Target, a cytotoxic translational repressor from a Comamonadaceae toxin-antitoxin stability system: MAGGFRVVGRTDRFKKDFARLDAQQQQAVLECIRDLALNPIPTVRRYHCVSNKRPKVYSLDVFPNHSYKMTIQIEGSDVTLRRVGTHKSIDGNP

Starting nanobody (VHH): QVQLVESGGGLVQAGGSLRLSCAASGSISSIKVAGWYRQAPGKQRELVAAILSDGWAIYADSVKGRFTLSRDNAKNTVYLQMNSLKPEDTAVYYCNVYAGGDYWGQGTQVTVSS

A model of the two together, with the target as the first chain:
Amino acid sequence: MAGGFRVVGRTDRFKKDFARLDAQQQQAVLECIRDLALNPIPTVRRYHCVSNKRPKVYSLDVFPNHSYKMTIQIEGSDVTLRRVGTHKSIDGNP
Amino acid sequence: QVQLVESGGGLVQAGGSLRLSCAASGSISSIKVAGWYRQAPGKQRELVAAILSDGWAIYADSVKGRFTLSRDNAKNTVYLQMNSLKPEDTAVYYCNVYAGGDYWGQGTQVTVSS
Repeated sequence: MAGGFRVVGRTDRFKKDFARLDAQQQQAVLECIRDLALNPIPTVRRYHCVSNKRPKVYSLDVFPNHSYKMTIQIEGSDVTLRRVGTHKSIDGNP
Repeated sequence: QVQLVESGGGLVQAGGSLRLSCAASGSISSIKVAGWYRQAPGKQRELVAAILSDGWAIYADSVKGRFTLSRDNAKNTVYLQMNSLKPEDTAVYYCNVYAGGDYWGQGTQVTVSS
């Protein structure tokens, strides 16, 4: 049961990923980011660990159809946004 | 209990400016995300701008360069400075705040005449 996170930063790659999205996709990503502040994170996001190394990396679904993912790294309650993109592009390099 | 009070809307000529304010009152946790959405008649609500806890502001393409979002954490208040207003900016503007819960303002009308 994870949630109640605070976004404290984002990677350069996230900035580039986000800038390439269209307006509807950017709105969906913002809604996904807002859900990080809920406790617990809604189950539709399928929040889960995708790397147990340091830092730990977690994934969330951006759309209900699971076509886009957002990845984050976590330190306590603080989150850094790592990547956003298609399922295929994210799974290869979260 | 949290309440959001929006102000600053109204009627303005194209090319003019307005500044919207959204003040959160009550027992509020730290604001994690705050922003503004708008809805014109017959259209879906759309994101205008949002600001994250680290100060990163995200803008809809249609308002980039014209609107500036800022926050005053000491006052739990979010501001939207709207410059170079166009008739297509006419809408009801809603404040949205995530701070332990998901809170919405009542809406404030912005009308831009040509």

Residues are numbered sequentially along each chain, not by an antibody scheme. The site combines the target's N-terminal loop around Val7 with a helical surface that includes Phe14, Phe18, Leu30 and Arg34. In the starting design, the binder's CDR2 lies against the loop and the hydrophobic helical residues, while side chains from CDR1, CDR3 and the framework gather around Arg34.

All structures and effects here are computed, not measured, and come from comparing predicted interfaces. Each mutant is made from, and judged against, the baseline: the best design up to that point.

## Mutant 1: Y59R

Introduced into the binder's CDR2, Y59R leaves the predicted affinity about the same. Neither tyrosine nor arginine makes lasting contact with the target, which probably explains why the added charge matters so little. The baseline is unchanged.

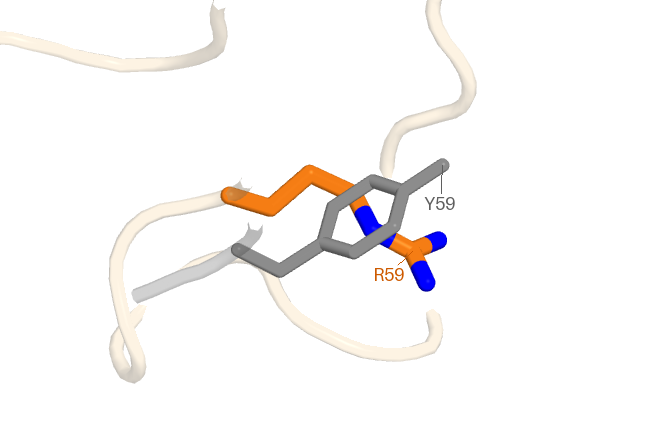
Y59R, with the old side chain in gray and the new in orange; target residues, blue in the close-ups, are too distant to appear here. Each close-up shows one of several predicted models, with close polar atoms joined by dashes; a bond that most other predictions lack is treated as absent in the text.

## Mutant 2: I58F

Where I58F is made in CDR2, the predicted affinity climbs. Isoleucine touches only the target's Leu30, whereas phenylalanine also reaches Phe18 and Gln26. The broad aromatic ring seems to cover this largely hydrophobic helical patch more fully. I58F joins the baseline.

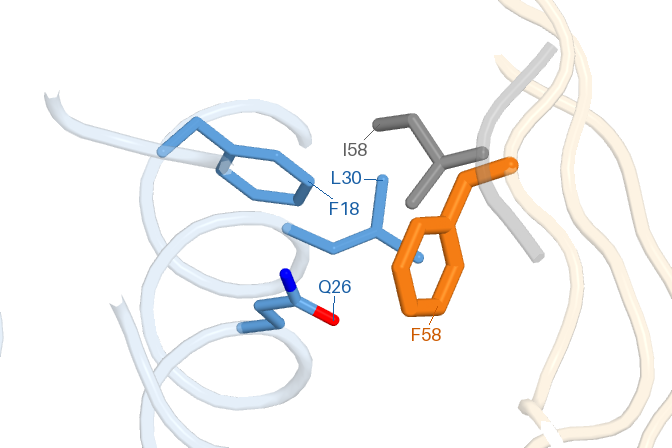
I58F with the target's Phe18, Gln26 and Leu30.

## Mutant 3: S53T

In the S53T variant, the modelled interaction is weakened. Ser53 in CDR2 hydrogen-bonds to the backbone of the target's Val7, but threonine only grazes Arg6 and Val7. Its extra methyl may keep the hydroxyl from settling against the loop. Serine stays.

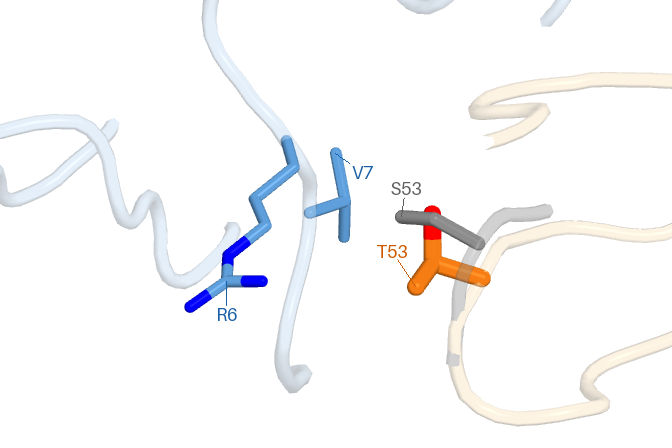
S53T with the target's Arg6 and Val7.

## Mutant 4: L52V

L52V in CDR2 makes what is predicted to be a better binder than the baseline. Valine keeps leucine's contacts with the target's Val7 and Ile33. Nearby, the binder's Asp54 now meets Gly9 and its Trp56 meets Ile33, suggesting that the shorter side chain lets CDR2 sit closer. L52V is carried forward.

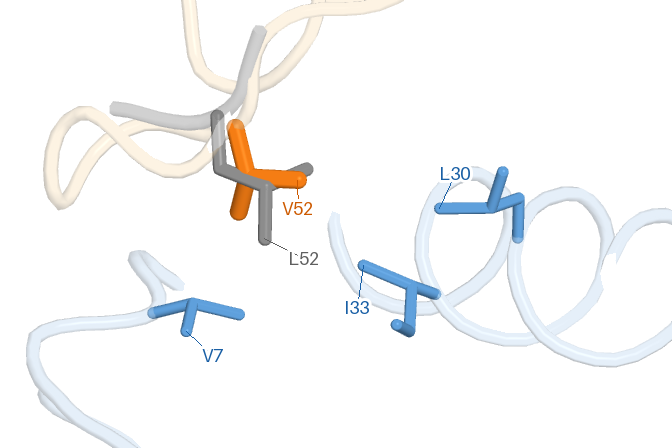
L52V with the target's Val7, Leu30 and Ile33.

## Mutant 5: S53G

Against the target, the S53G variant is predicted to perform worse than the baseline. Glycine has no hydroxyl to bond with the target's Val7 backbone and only brushes that residue. The binder's Asp54 also loses its packing against Val7 and Gly9 and its salt bridge to Arg10, so serine may help hold this turn in place. S53G is dropped.

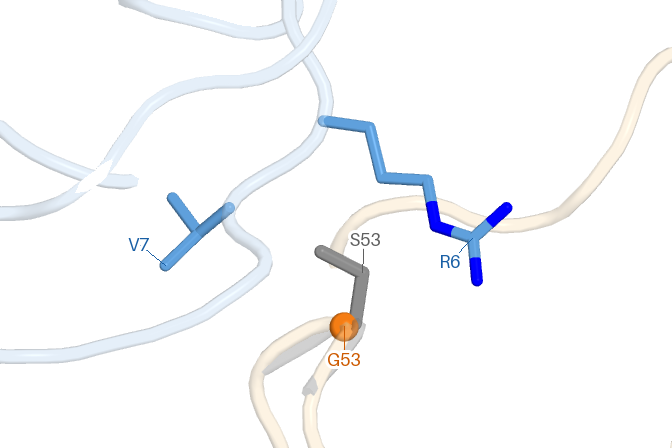
S53G with the target's Arg6 and Val7.

## Mutant 6: N96E

The N96E variant is expected to bind far less strongly than the baseline. Asn96 in CDR3 hydrogen-bonds to the target's Arg34, and glutamate turns this into a salt bridge, so the contacts alone do not explain the loss. A longer, charged side chain may be costly to fit and strip of water here. Asparagine stays.

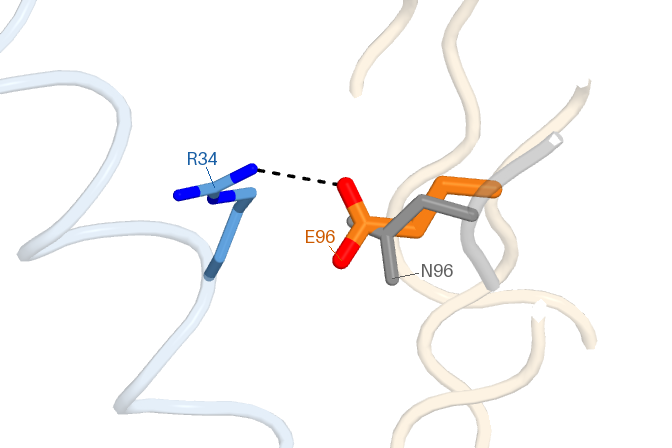
N96E with the target's Arg34.

## Mutant 7: F58M

Introduced into CDR2, F58M lowers the predicted affinity. Methionine still touches the target's Phe18 and Leu30 but gives up Gln26. Like the original isoleucine, it is hydrophobic but lacks the flat ring that appears to suit this patch. Phenylalanine stays.

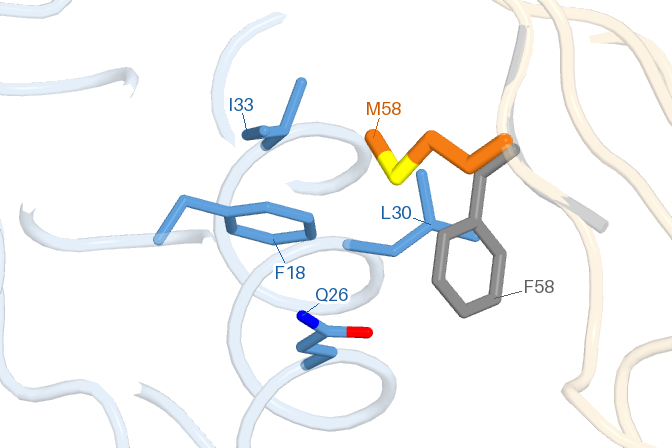
F58M with the target's Phe18, Gln26, Leu30 and Ile33.

## Mutant 8: V33D and S53G

Where V33D in CDR1 and S53G in CDR2 are made together, the predicted affinity falls steeply. In the baseline, Val33 rests against the target's Arg34 and Ser53 bonds to the Val7 backbone. The mutant has no reliable placement on the target, so its contacts cannot be read. S53G is unfavorable alone, and aspartate at a nonpolar contact may compound that. Neither is kept.

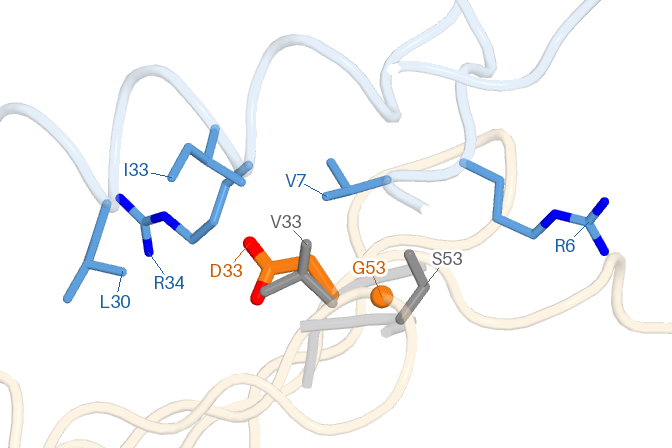
V33D and S53G laid onto the baseline's pose, with the target's Arg6, Val7, Leu30, Ile33 and Arg34.

## Mutant 9: Y98R and G100N

With Y98R and G100N, both in CDR3, the modelled interaction is strengthened. Tyr98 lies against the target's Arg34 and Leu38. Arginine keeps Leu38, reaches Ala37, hydrogen-bonds to the Arg34 backbone and forms a salt bridge with Asp35, which may offset the nearby positive charge of Arg34. Gly100 has backbone hydrogen bonds to the target's Ala37 and Asn39, while Asn100 has no persistent contact.

Elsewhere, the binder's framework Tyr37 gains a hydrogen bond to Glu31, and its Val52 loses touch with Ile33. Neither substitution is tested alone, so the gain belongs to the pair, and both enter the baseline.

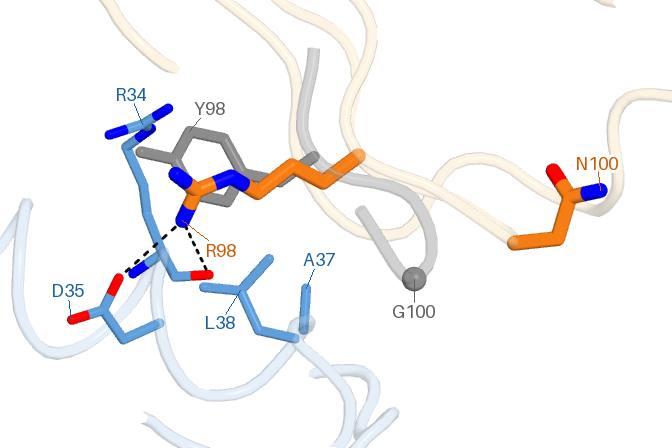
Y98R and G100N with the target's Arg34, Asp35, Ala37 and Leu38.

## Mutant 10: I28T and S53G

I28T with S53G gives what is predicted to be a poorer binder than the baseline. Position 28 in CDR1 stays clear of the target with either residue. Gly53 again forfeits the hydrogen bond to the target's Val7, and the binder's Asp102 loses contact with Leu38. The result resembles that of S53G alone, though a contribution from I28T cannot be excluded. Both are dropped.

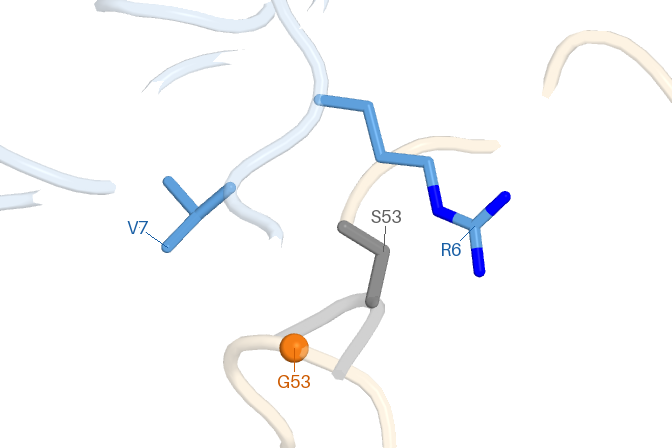
S53G with the target's Arg6 and Val7.

## Mutant 11: D102S

Against the target, the D102S variant is predicted to perform far worse than the baseline. Asp102 in CDR3 lies against the target's Leu38. With serine, the binder docks differently and this residue hydrogen-bonds to Gln27 instead. Aspartate may help support the baseline's arrangement, though its Leu38 contact hardly explains so large an effect. It is retained.

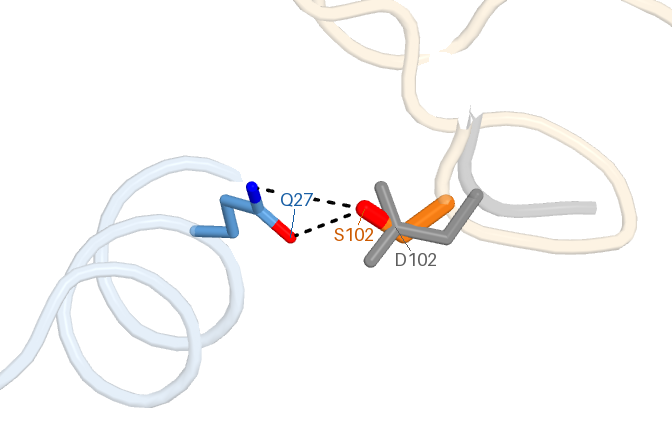
D102S with the target's Gln27, the old binder laid onto the new pose.

## Mutant 12: R98W

The R98W variant is expected to bind far less strongly than the baseline. Tryptophan at this CDR3 position still covers the target's Arg34, Ala37 and Leu38, but loses the Asp35 salt bridge and the bond to the Arg34 backbone. The binder's Asp54 also trades its backbone bond to Val7 for a salt bridge with Arg10. Bulk alone seems a poor replacement for arginine's polar contacts, and Arg98 stays.

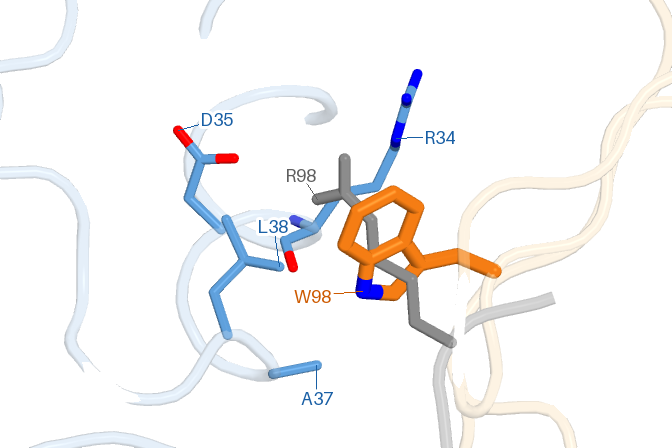
R98W with the target's Arg34, Asp35, Ala37 and Leu38.

## Mutant 13: S53G and D102S

Introduced together, S53G and D102S severely compromise the predicted affinity. The binder shifts to a different pose: position 53 leaves the target's Val7 and skims Arg34, while position 102 leaves Leu38 to bond with Gln27. This echoes D102S alone, and each substitution is unfavorable separately. The baseline stands.

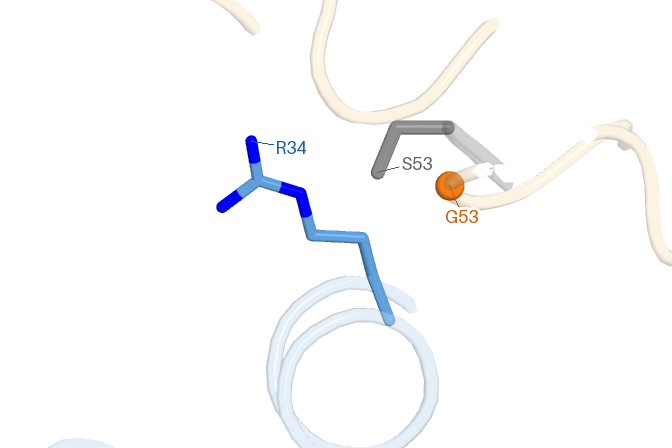
S53G with the target's Arg34, the old binder laid onto the new pose.

## Mutant 14: D54Q

Where D54Q is made in CDR2, the predicted affinity is roughly preserved. Asp54 has a backbone-to-backbone hydrogen bond with the target's Val7 and touches Val8, whereas glutamine makes no sustained contact. The binder's Ser53 also swaps its hydrogen bond to Val7 for simple packing. The contacts do not explain why these losses cost so little. With no clear gain, aspartate stays.

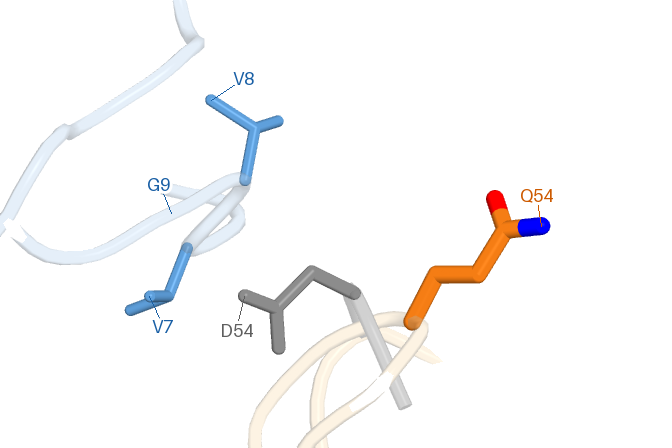
D54Q with the target's Val7, Val8 and Gly9.

## Mutant 15: D54N

In the D54N variant, the modelled interaction is weakened. Asparagine keeps aspartate's contacts with the target's Val7 and Val8. Elsewhere in the binder, Ser53 loses its bond to Val7, Trp56 loses Phe18 and Phe58 loses Gln26, although Leu47 and Ala50 gain Arg34. Glutamine is also uncharged and also costs those Ser53 and Phe58 contacts, so the Trp56 loss may be what matters. D54N is dropped.

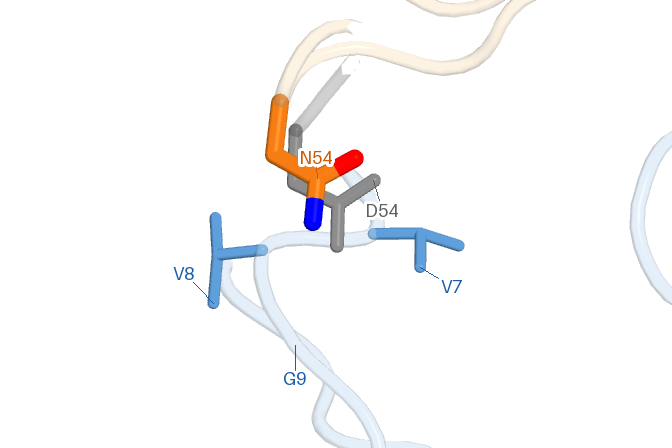
D54N with the target's Val7, Val8 and Gly9.

## Mutant 16: A50Y and F58L

A50Y with F58L, both in CDR2, gives what is predicted to be a much poorer binder. Ala50 only grazes the target's Leu30, while tyrosine lies against Arg34 and hydrogen-bonds to it. Leu58 keeps Phe18 and Leu30 but loses phenylalanine's contacts with Gln26 and Gln27, and the binder's Ser53 loses its bond to Val7. Crowding at 50 and thinner coverage at 58 could both contribute. Neither is kept.

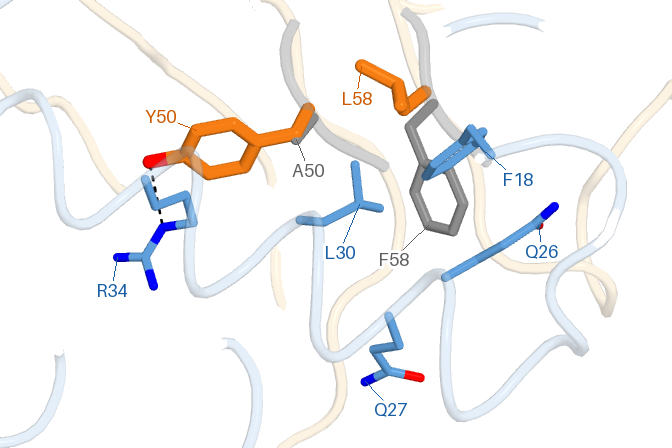
A50Y and F58L with the target's Phe18, Gln26, Gln27, Leu30 and Arg34.

## Mutant 17: V33A and F58I

Against the target, the variant with V33A and F58I is predicted to perform worse than the baseline. Alanine in CDR1 reduces valine's packing against the target's Arg34 to a light touch, and Ile58 misses Gln26 and Gln27. The binder's Ser53 and Asp54 both lose their hydrogen bonds to Val7. The result fits the earlier preference for phenylalanine, but the share due to V33A is unknown. The baseline stands.

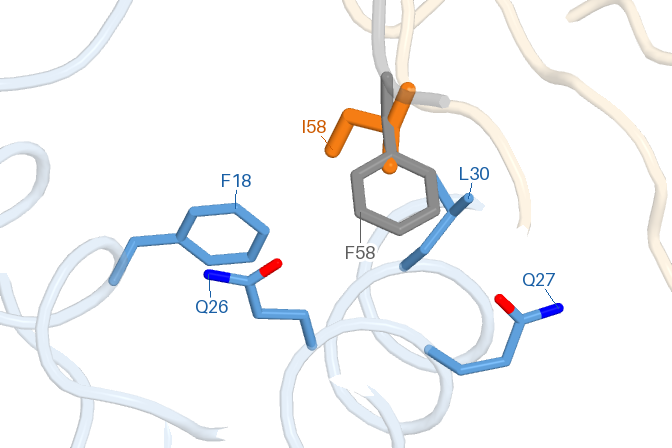
F58I with the target's Phe18, Gln26, Gln27 and Leu30.

## Mutant 18: F58M and R98W

The variant with F58M and R98W is expected to bind far less strongly than the baseline. The pose changes, leaving Met58 against the target's Leu30 and Ile33, away from Phe18 and the glutamines. Trp98 abandons the region around Asp35, touching Arg6 and Ser77 and hydrogen-bonding to Asp78. Each substitution is unfavorable alone, and together they seem to unseat the binder. Both are dropped.

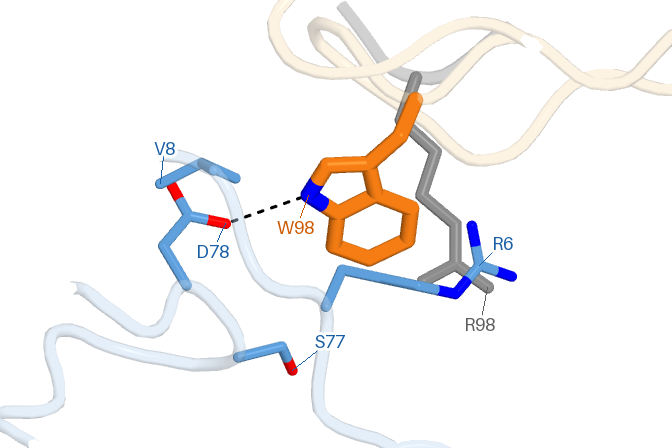
R98W with the target's Arg6, Val8, Ser77 and Asp78, the old binder laid onto the new pose.

## The resulting design

The best design overall is mutant 9, carrying L52V, I58F, Y98R and G100N. Its interface is modelled with confidence, and it is predicted to bind far better than the starting nanobody.

Final sequence: QVQLVESGGGLVQAGGSLRLSCAASGSISSIKVAGWYRQAPGKQRELVAAIVSDGWAFYADSVKGRFTLSRDNAKNTVYLQMNSLKPEDTAVYYCNVRANGDYWGQGTQVTVSS

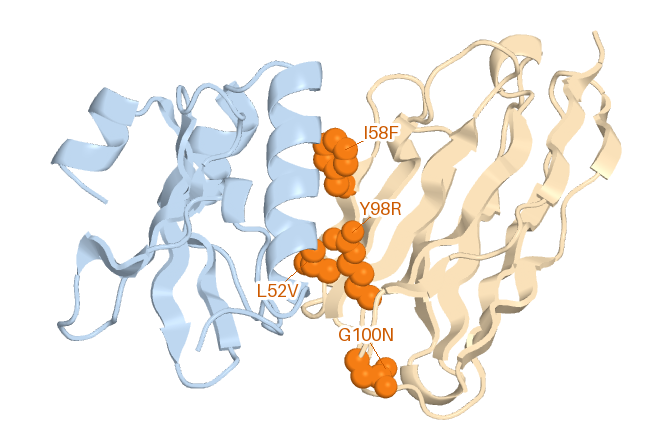
The whole final complex, with the target in pale blue, the binder in pale orange and the side chains that differ from the start as orange spheres.

## What this target wants

On the target's helical face, the predictions favor aromatic coverage: the binder's Phe58 across Phe18, Gln26, Gln27 and Leu30, beside Trp56, which is never varied but contacts Arg10, Phe14, Phe18 and Ile33. At the target's Val7, they favor a compact valine at binder position 52 and serine at 53. Position 54 accepts aspartate or glutamine.

Around the target's Arg34, the favored binder keeps Val33 for packing and the neutral Tyr37 and Asn96 for hydrogen bonds. Arg98, introduced together with Asn100, pairs with the target's Asp35, and Asp102 stays beside Leu38.

The predictions argue against nonaromatic replacements at 58, threonine or glycine at 53, asparagine at 54, glutamate at 96, tryptophan at 98 and serine at 102. Substitutions at 33 and 50 fare poorly too, though they are seen only in pairs. A new bond to Arg34 is not enough in itself: the designs that fare best in the models engage the loop, the hydrophobic patch and the Arg34 region together.